Minibinder design review: a winged helix-turn-helix regulator from Haloferacales

The target is a winged helix-turn-helix transcriptional regulator from Haloferacales: MLEPRQLNEADREILDELHEGRASPSYLSEQTGVEQTYINQRLRRLDEHGHVDNLARGLWELVDDPRDADGAGDEDDVEELKRHVRAAGEAIEEQDVDALRRHVRAAYEVISDE

The starting design is a minibinder of 86 residues: SEEEREKLYEKIDEEYLPLAEKLEKEFIELLKAGDEKGQIELVERALLEIYAITAPSGSPAIFENHAVSLLLSLKRAKREFRRANQ

Computed backbone of the complex, before any changes:
């Protein structure tokens, strides 16, 4: 069984979608913004630990959500963090130190905000 | 190939998980020390290290998913620290 800390944001988004119903890898790829090969890798990892099940014809369903209620309430920060993380990644690729530091500070502010 | 990409994604997980665990523990020690500058520097280091691990994927979304997950865990650690010391 996976611990909640062993899940990344793509895993969380997959689990959220599967709470709404069965889903195909292509639908999950569209919702998460990552390629289908990566979605398949996440689903196999979740399946290996008993959290999801592959039905006939490539549909997946939730079996046992490894998350629990502790740490609830951080979902509002996800979109803000994604913006700064994306910008930081671009800054790293462009070797723009000033932009990197700006977005690092912004991400730290999100972490520090109540 | 699809098989090579899947092995790459597994390798990313194998490198990310111990890194994330180490960074969270270091962040908690910086919280205990009241070292805000160290906390900001750890966030920068975390993004650089996660970028390095995920860069072979060629996918900014894979970088972002891992980085956001770590940052949320740091926020949770900081919130728990505040509650324990209030």
């Amino acid at each position: 069984m996976l611990e909640p800390r062993q899940l990344n944001e793509a895993d969380r988004e997959i689990l959220d979608e599967l709470h709404e119903g069965r889903a195909s890898p292509s639908y999950l790829s569209e919702q998460t913004g990552v390629e289908q090969t990566y979605i398949n890798q996440r689903l196999r990892r979740l399946d290996e630990h008993g959290h999801v099940d592959n039905l006939a014809r490539g549909l997946w369903e939730l079996v046992d959500d490894p998350r629990d209620a502790d740490g609830a309430g951080d979902e509002d920060d996800v979109e803000e963090l994604k913006r700064h993380v994306r910008a930081a990644g671009e800054a790293i690729e462009e070797q723009d130190v000033d932009a990197l530091r700006r977005h690092v500070r912004a991400a730290y502010e999100v972490i520090s905000d109540e | 190939s699809e098989e090579e990409r899947e092995k790459l994604y597994e390798k990313i997980d194998e490198e990310y998980l111990p890194l994330a665990e180490k960074l969270e523990k270091e962040f908690i020690e910086l919280l205990k020390a009241g070292d805000e500058k160290g906390q900001i520097e750890l966030v920068e280091r975390a993004l650089l290290e996660i970028y390095a691990i995920t860069a072979p994927s060629g996918s900014p979304a894979i970088f972002e998913n891992h980085a956001v997950s770590l940052l949320l865990s740091l926020k949770r650690a900081k919130r728990e620290f505040r509650r324990a010391n209030q």

The starting site has two parts. Binder helices 2 and 3 lie against the target's C-terminal helices, covering a hydrophobic strip from Leu81 to Ile111. Binder helix 1 and the beginning of helix 3 meet a more polar N-terminal region, around target Gln6, Tyr38 and Arg42. All structures and outcomes here are computed predictions, untested by experiment. Each mutant is made from the best design so far, the incumbent, and compared with it.

Glutamine 39 to leucine on the binder leaves predicted binding about level with the incumbent. In helix 2, Gln39 rests against target Tyr108 and hydrogen bonds to it, while leucine keeps only the packing. Binder Glu36 picks up a bond to Tyr108, and binder Lys78 and Arg82 lose hydrogen bonds nearby. This polar network seems able to rearrange at little cost.

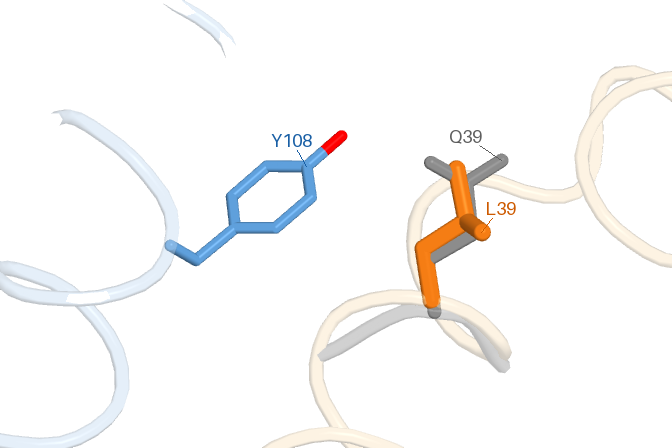
Glutamine 39 to leucine beside target Tyr108, with the old side chain gray, the new one orange and the target blue. Each close-up shows one of several predicted models, with close polar atoms joined by dashes; the description keeps to bonds found in a majority of the models.

Leucine 17 to methionine pushes modelled binding basically nowhere. Both side chains reach from helix 1 to target Gln6, so one nonpolar residue stands in for another of similar size.

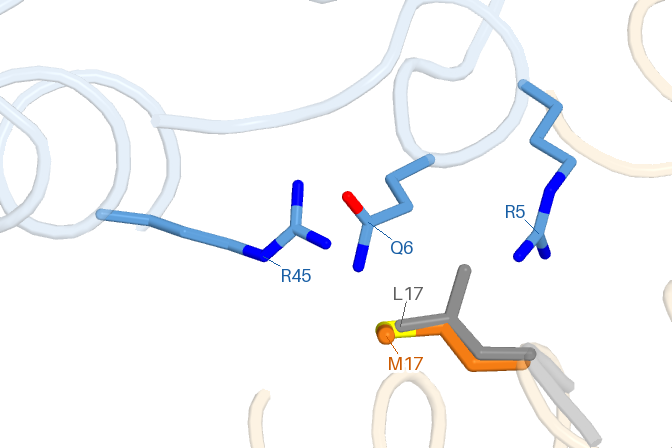
Leucine 17 to methionine, with target Arg5, Gln6 and Arg45.

Arginine 82 to lysine is predicted to be neutral for binding. Near the end of helix 3, arginine forms a salt bridge with target Glu114 and bonds to the backbone of target Ser112. The shorter lysine only grazes them, which suggests these peripheral links are dispensable.

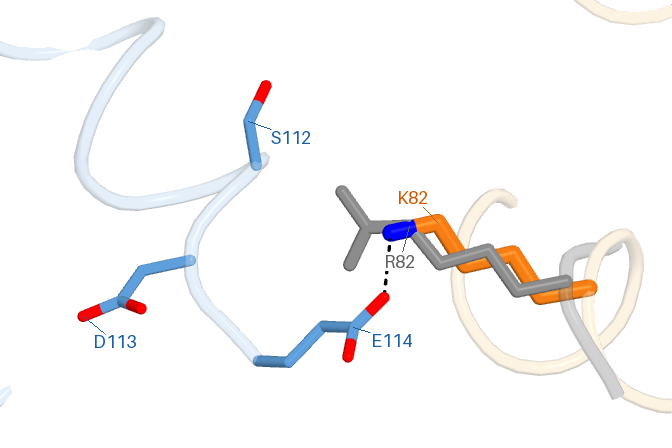
Arginine 82 to lysine, with target Ser112, Asp113 and Glu114.

Aspartate 13 to tyrosine, set against the incumbent, gives the mutant the advantage in predicted binding. In helix 1, aspartate hydrogen bonds to target Gln41 and pairs with the charge of Arg42. Tyrosine instead lies against target Arg42 and Arg45, bonding to Arg42 and the backbone of Gln6. An aromatic ring offers arginines a broad surface, which may outweigh the lost salt bridge. Tyr13 is carried forward.

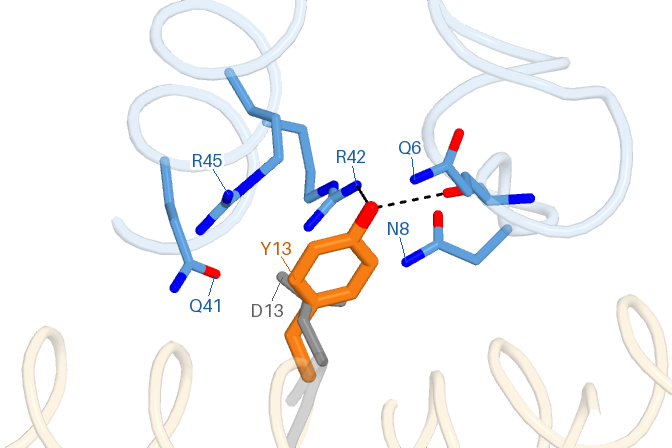
Aspartate 13 to tyrosine, with target Gln6, Asn8, Gln41, Arg42 and Arg45.

Grafting phenylalanine 63 to tyrosine onto the incumbent leaves its modelled grip about the same. The helix 3 ring still sits on target Val85 and Gly89, and the added hydroxyl bonds to their backbone. Those bonds may only repay the cost of taking the hydroxyl out of water.

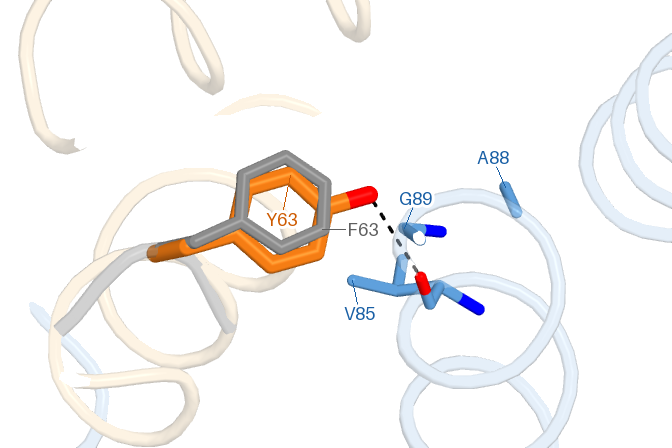
Phenylalanine 63 to tyrosine, with target Val85, Ala88 and Gly89.

With leucine 17 to histidine on the binder, computed binding is flat. Histidine keeps the contact with target Gln6, although binder Tyr13 loses its bond to that residue's backbone. Position 17 appears to accept a polar ring as readily as a nonpolar chain.

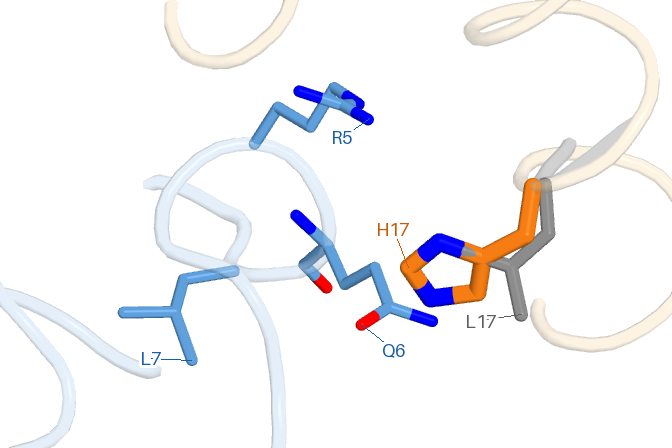
Leucine 17 to histidine, with target Arg5, Gln6 and Leu7.

Glutamate 2 to aspartate makes basically no difference to predicted binding. At the tip of helix 1, either acid merely brushes target Thr37, so there is little to lose by shortening it.

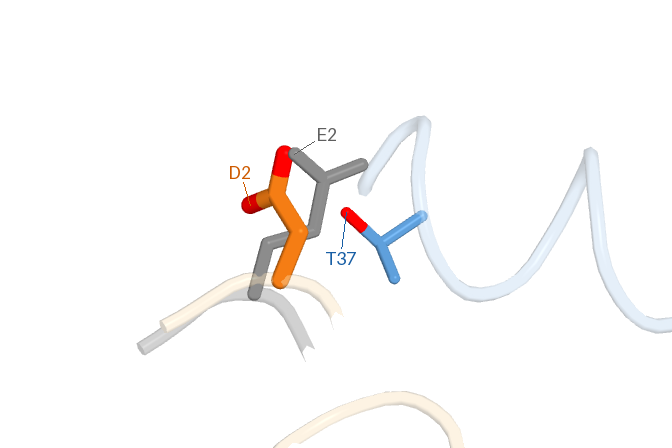
Glutamate 2 to aspartate, with target Thr37.

Tyrosine 16 to serine is expected to be detrimental to binding. Neither residue holds a lasting target contact from this helix 1 position, so direct contacts do not explain the drop. Binder Tyr13 does lose its bond to target Gln6, and binder His66 leaves target Tyr38. Perhaps the large ring supports the binder's own shape.

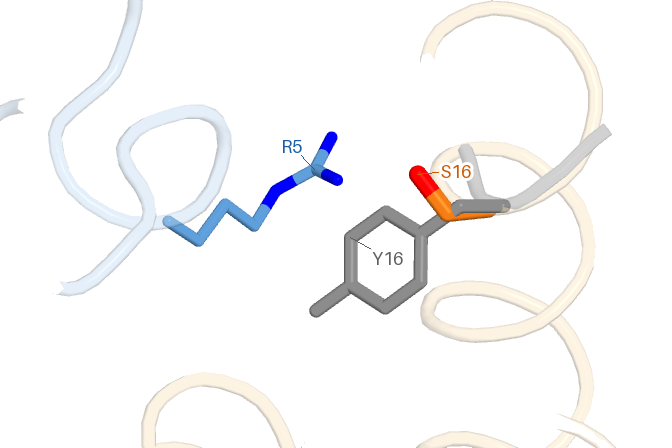
Tyrosine 16 to serine, with target Arg5.

Glutamate 44 to isoleucine leaves the advantage in predicted binding with the incumbent. From helix 2, glutamate lies along target Leu100 and Val104, whereas isoleucine meets Arg101 and Val104. Binder Leu71 and Leu74 also come away from target Ile111, and binder Lys75 loses its bond to the backbone of target Val110 while gaining a salt bridge to Asp74. Although the patch is hydrophobic, a stiff, branched side chain may unsettle how the helices sit on it.

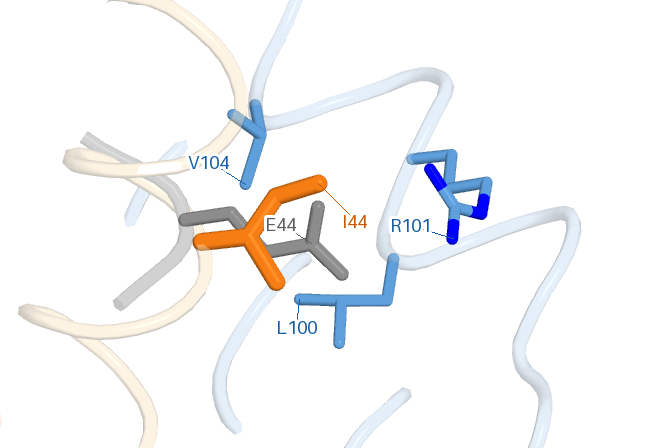
Glutamate 44 to isoleucine, with target Leu100, Arg101 and Val104.

Grafting tyrosine 9 to isoleucine onto the incumbent loosens its predicted grip. This helix 1 tyrosine touches target Glu35, Thr37 and Tyr38, and hydrogen bonds to Glu35. Isoleucine keeps Thr37 and Tyr38 and adds target Gln41, but gives up Glu35. Its shorter reach and lack of a hydroxyl are plausible causes.

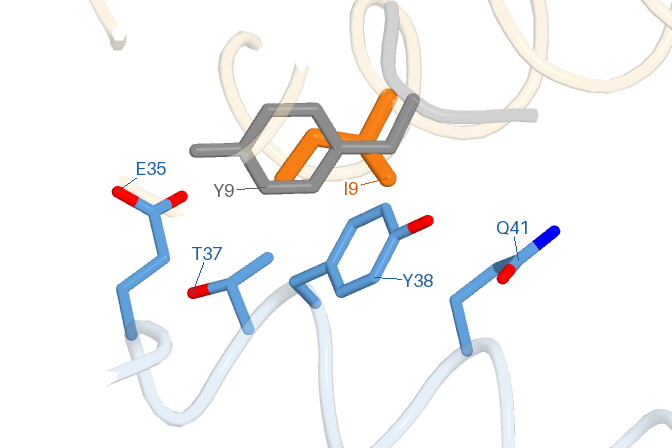
Tyrosine 9 to isoleucine, with target Glu35, Thr37, Tyr38 and Gln41.

With alanine 20 to lysine on the binder, predicted binding is up. Neither residue makes a persistent target contact from helix 1, so the cause is unclear. Elsewhere, binder Leu48 gains target Leu100, and binder Arg76 escapes the like charge of target Arg12. Binder Tyr9 and His66 lose their packing against target Thr37 and Tyr38, respectively. The benefit may come indirectly, from how the partners settle together. Lys20 joins Tyr13 in the incumbent.

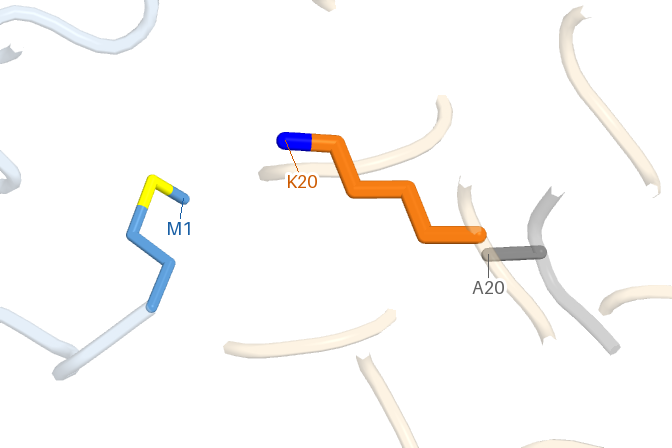
Alanine 20 to lysine, with target Met1.

Leucine 72 to isoleucine moves modelled binding basically nowhere. Both isomers cover target Val78 and Leu81 from helix 3, so the position of the branch seems unimportant here.

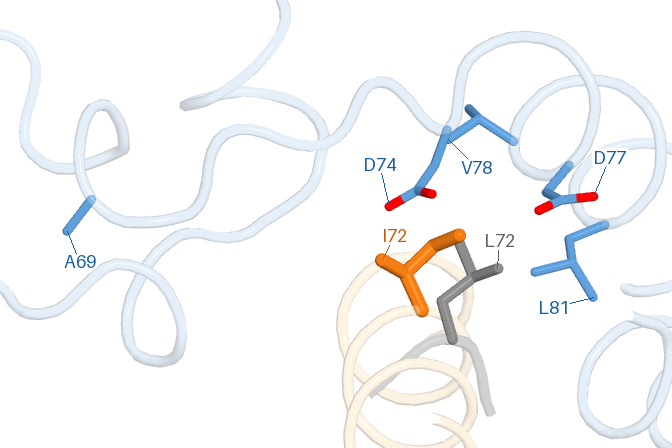
Leucine 72 to isoleucine, with target Ala69, Asp74, Asp77, Val78 and Leu81.

Tyrosine 13 to phenylalanine is expected to be neutral for binding. In the incumbent carrying Lys20, Tyr13 no longer touches the target consistently, and neither does phenylalanine. The hydroxyl looks unnecessary in this background, and the contacts seen when tyrosine first came in cannot be assumed to explain the present design.

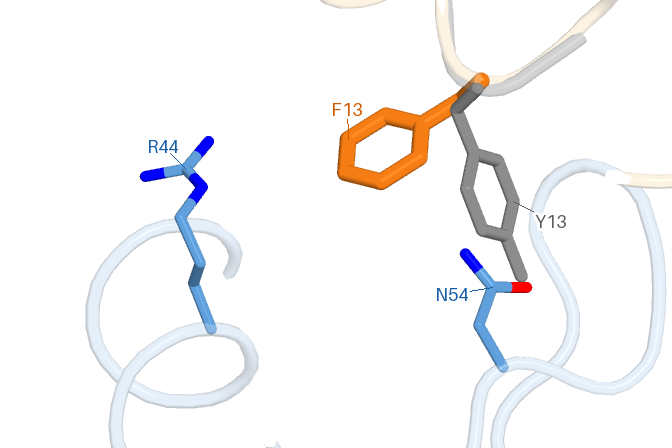
Tyrosine 13 to phenylalanine, with the old binder laid onto the new pose and target Arg44 and Asn54 drawn.

Lysine 78 to phenylalanine ties with the incumbent in computed binding. In helix 3, lysine hydrogen bonds to target Tyr108 and Ser112. The ring instead packs against both and against target Ile111, and the binder shifts position. Nonpolar contact may make up for the missing bonds.

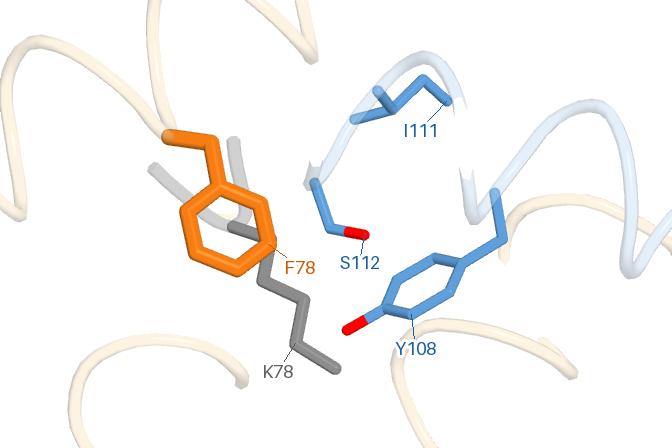
Lysine 78 to phenylalanine, with target Tyr108, Ile111 and Ser112.

Grafting asparagine 65 to aspartate onto the incumbent weakens its modelled hold. Early in helix 3, Asn65 now has no regular partner on the target. Aspartate bonds to target Asn8, Tyr38 and the backbone of Ala10, while binder helix 1 regains contact with target Thr37 and Gln41. The added contacts do not explain the decline, though partly burying a negative charge against an acidic target may cost more than they return.

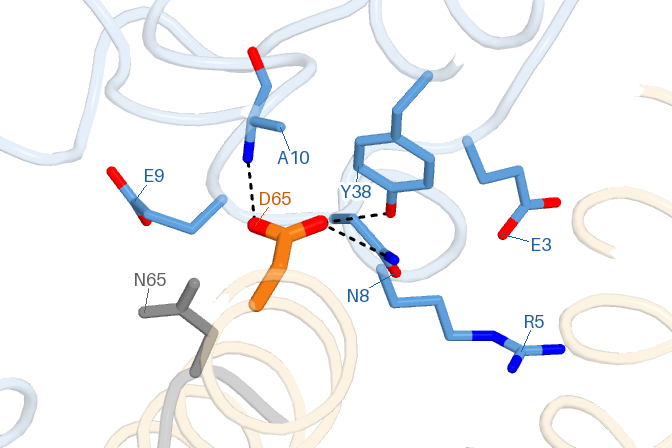
Asparagine 65 to aspartate, with target Glu3, Arg5, Asn8, Glu9, Ala10 and Tyr38.

Arginine 79 to lysine on the binder keeps predicted binding flat. The salt bridge from this helix 3 position to target Asp74 disappears, lysine finds no stable partner, and the pose moves. That particular bridge appears to be optional.

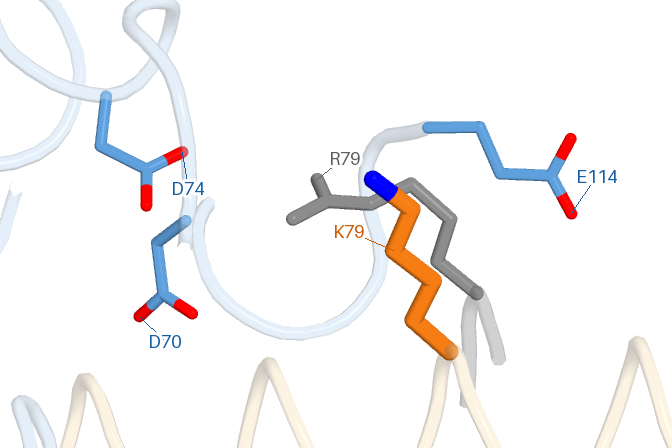
Arginine 79 to lysine, with target Asp70, Asp74 and Glu114.

Phenylalanine 63 to tyrosine, now in the presence of Lys20, leaves expected binding basically where it is. The hydroxyl again bonds to the backbone of target Val85 and Gly89, while binder Arg79 loses its bridge to target Asp74. In both backgrounds, the ring alone seems sufficient.

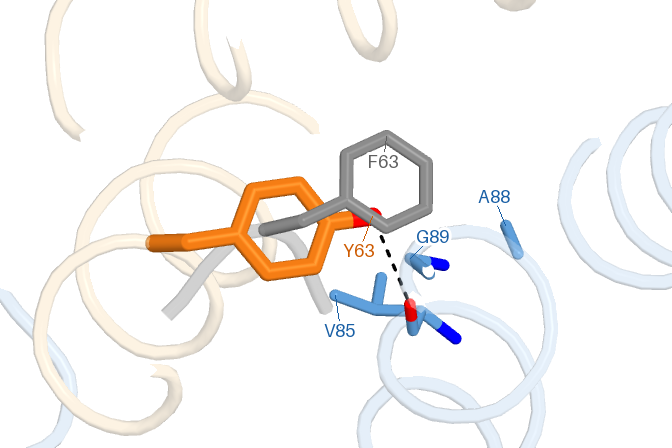
Phenylalanine 63 to tyrosine, with target Val85, Ala88 and Gly89.

The best design carries aspartate 13 to tyrosine and alanine 20 to lysine. It is predicted to be far better than the start, with a confidently modelled interface: SEEEREKLYEKIYEEYLPLKEKLEKEFIELLKAGDEKGQIELVERALLEIYAITAPSGSPAIFENHAVSLLLSLKRAKREFRRANQ

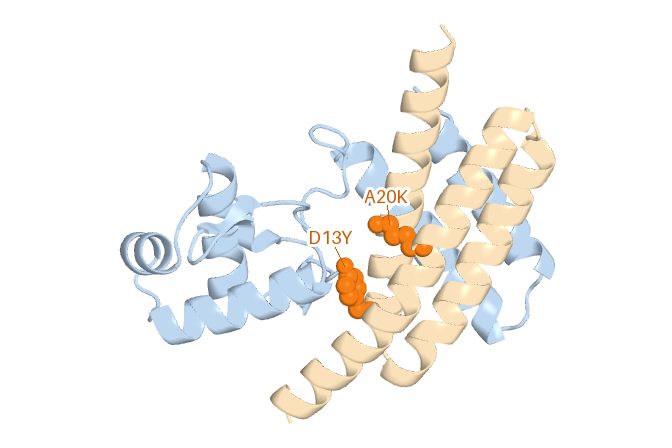
The final complex, with the target pale blue, the binder pale orange and the side chains that differ from the start as orange spheres.

The predictions favor a binder whose helices 2 and 3 cover the target's C-terminal helices with nonpolar side chains. In helix 2, binder Ile40, Val43, Leu48 and Tyr51 follow target Tyr108, Val104, Leu100, Ile92 and Gly89. In helix 3, an aromatic ring at 63 covers target Val85 and Gly89, while binder Ala67, Val68, Leu71, Leu72 and Leu74 spread over target Val78, Leu81, Val85 and Ile111. Most of these positions are never mutated, so their importance is inferred from the structure.

Around that core, the models pair opposite charges: binder Glu64 with target Arg86, and binder Lys75, Arg76, Arg79 and Arg82 with target Asp77, Asp70, Asp74 and Glu114, respectively. Polar contacts at binder positions 39, 78, 79 and 82 can be given up singly with little predicted effect.

Helix 1 ends up without lasting target contacts, yet it holds both retained mutations. There the predictions favor an aromatic residue at 13 and lysine at 20. In the backgrounds tried, they argue against replacing binder Tyr9 with isoleucine or Tyr16 with serine. They also disfavor isoleucine at binder position 44, despite its hydrophobic surroundings, and aspartate at 65, despite its added hydrogen bonds.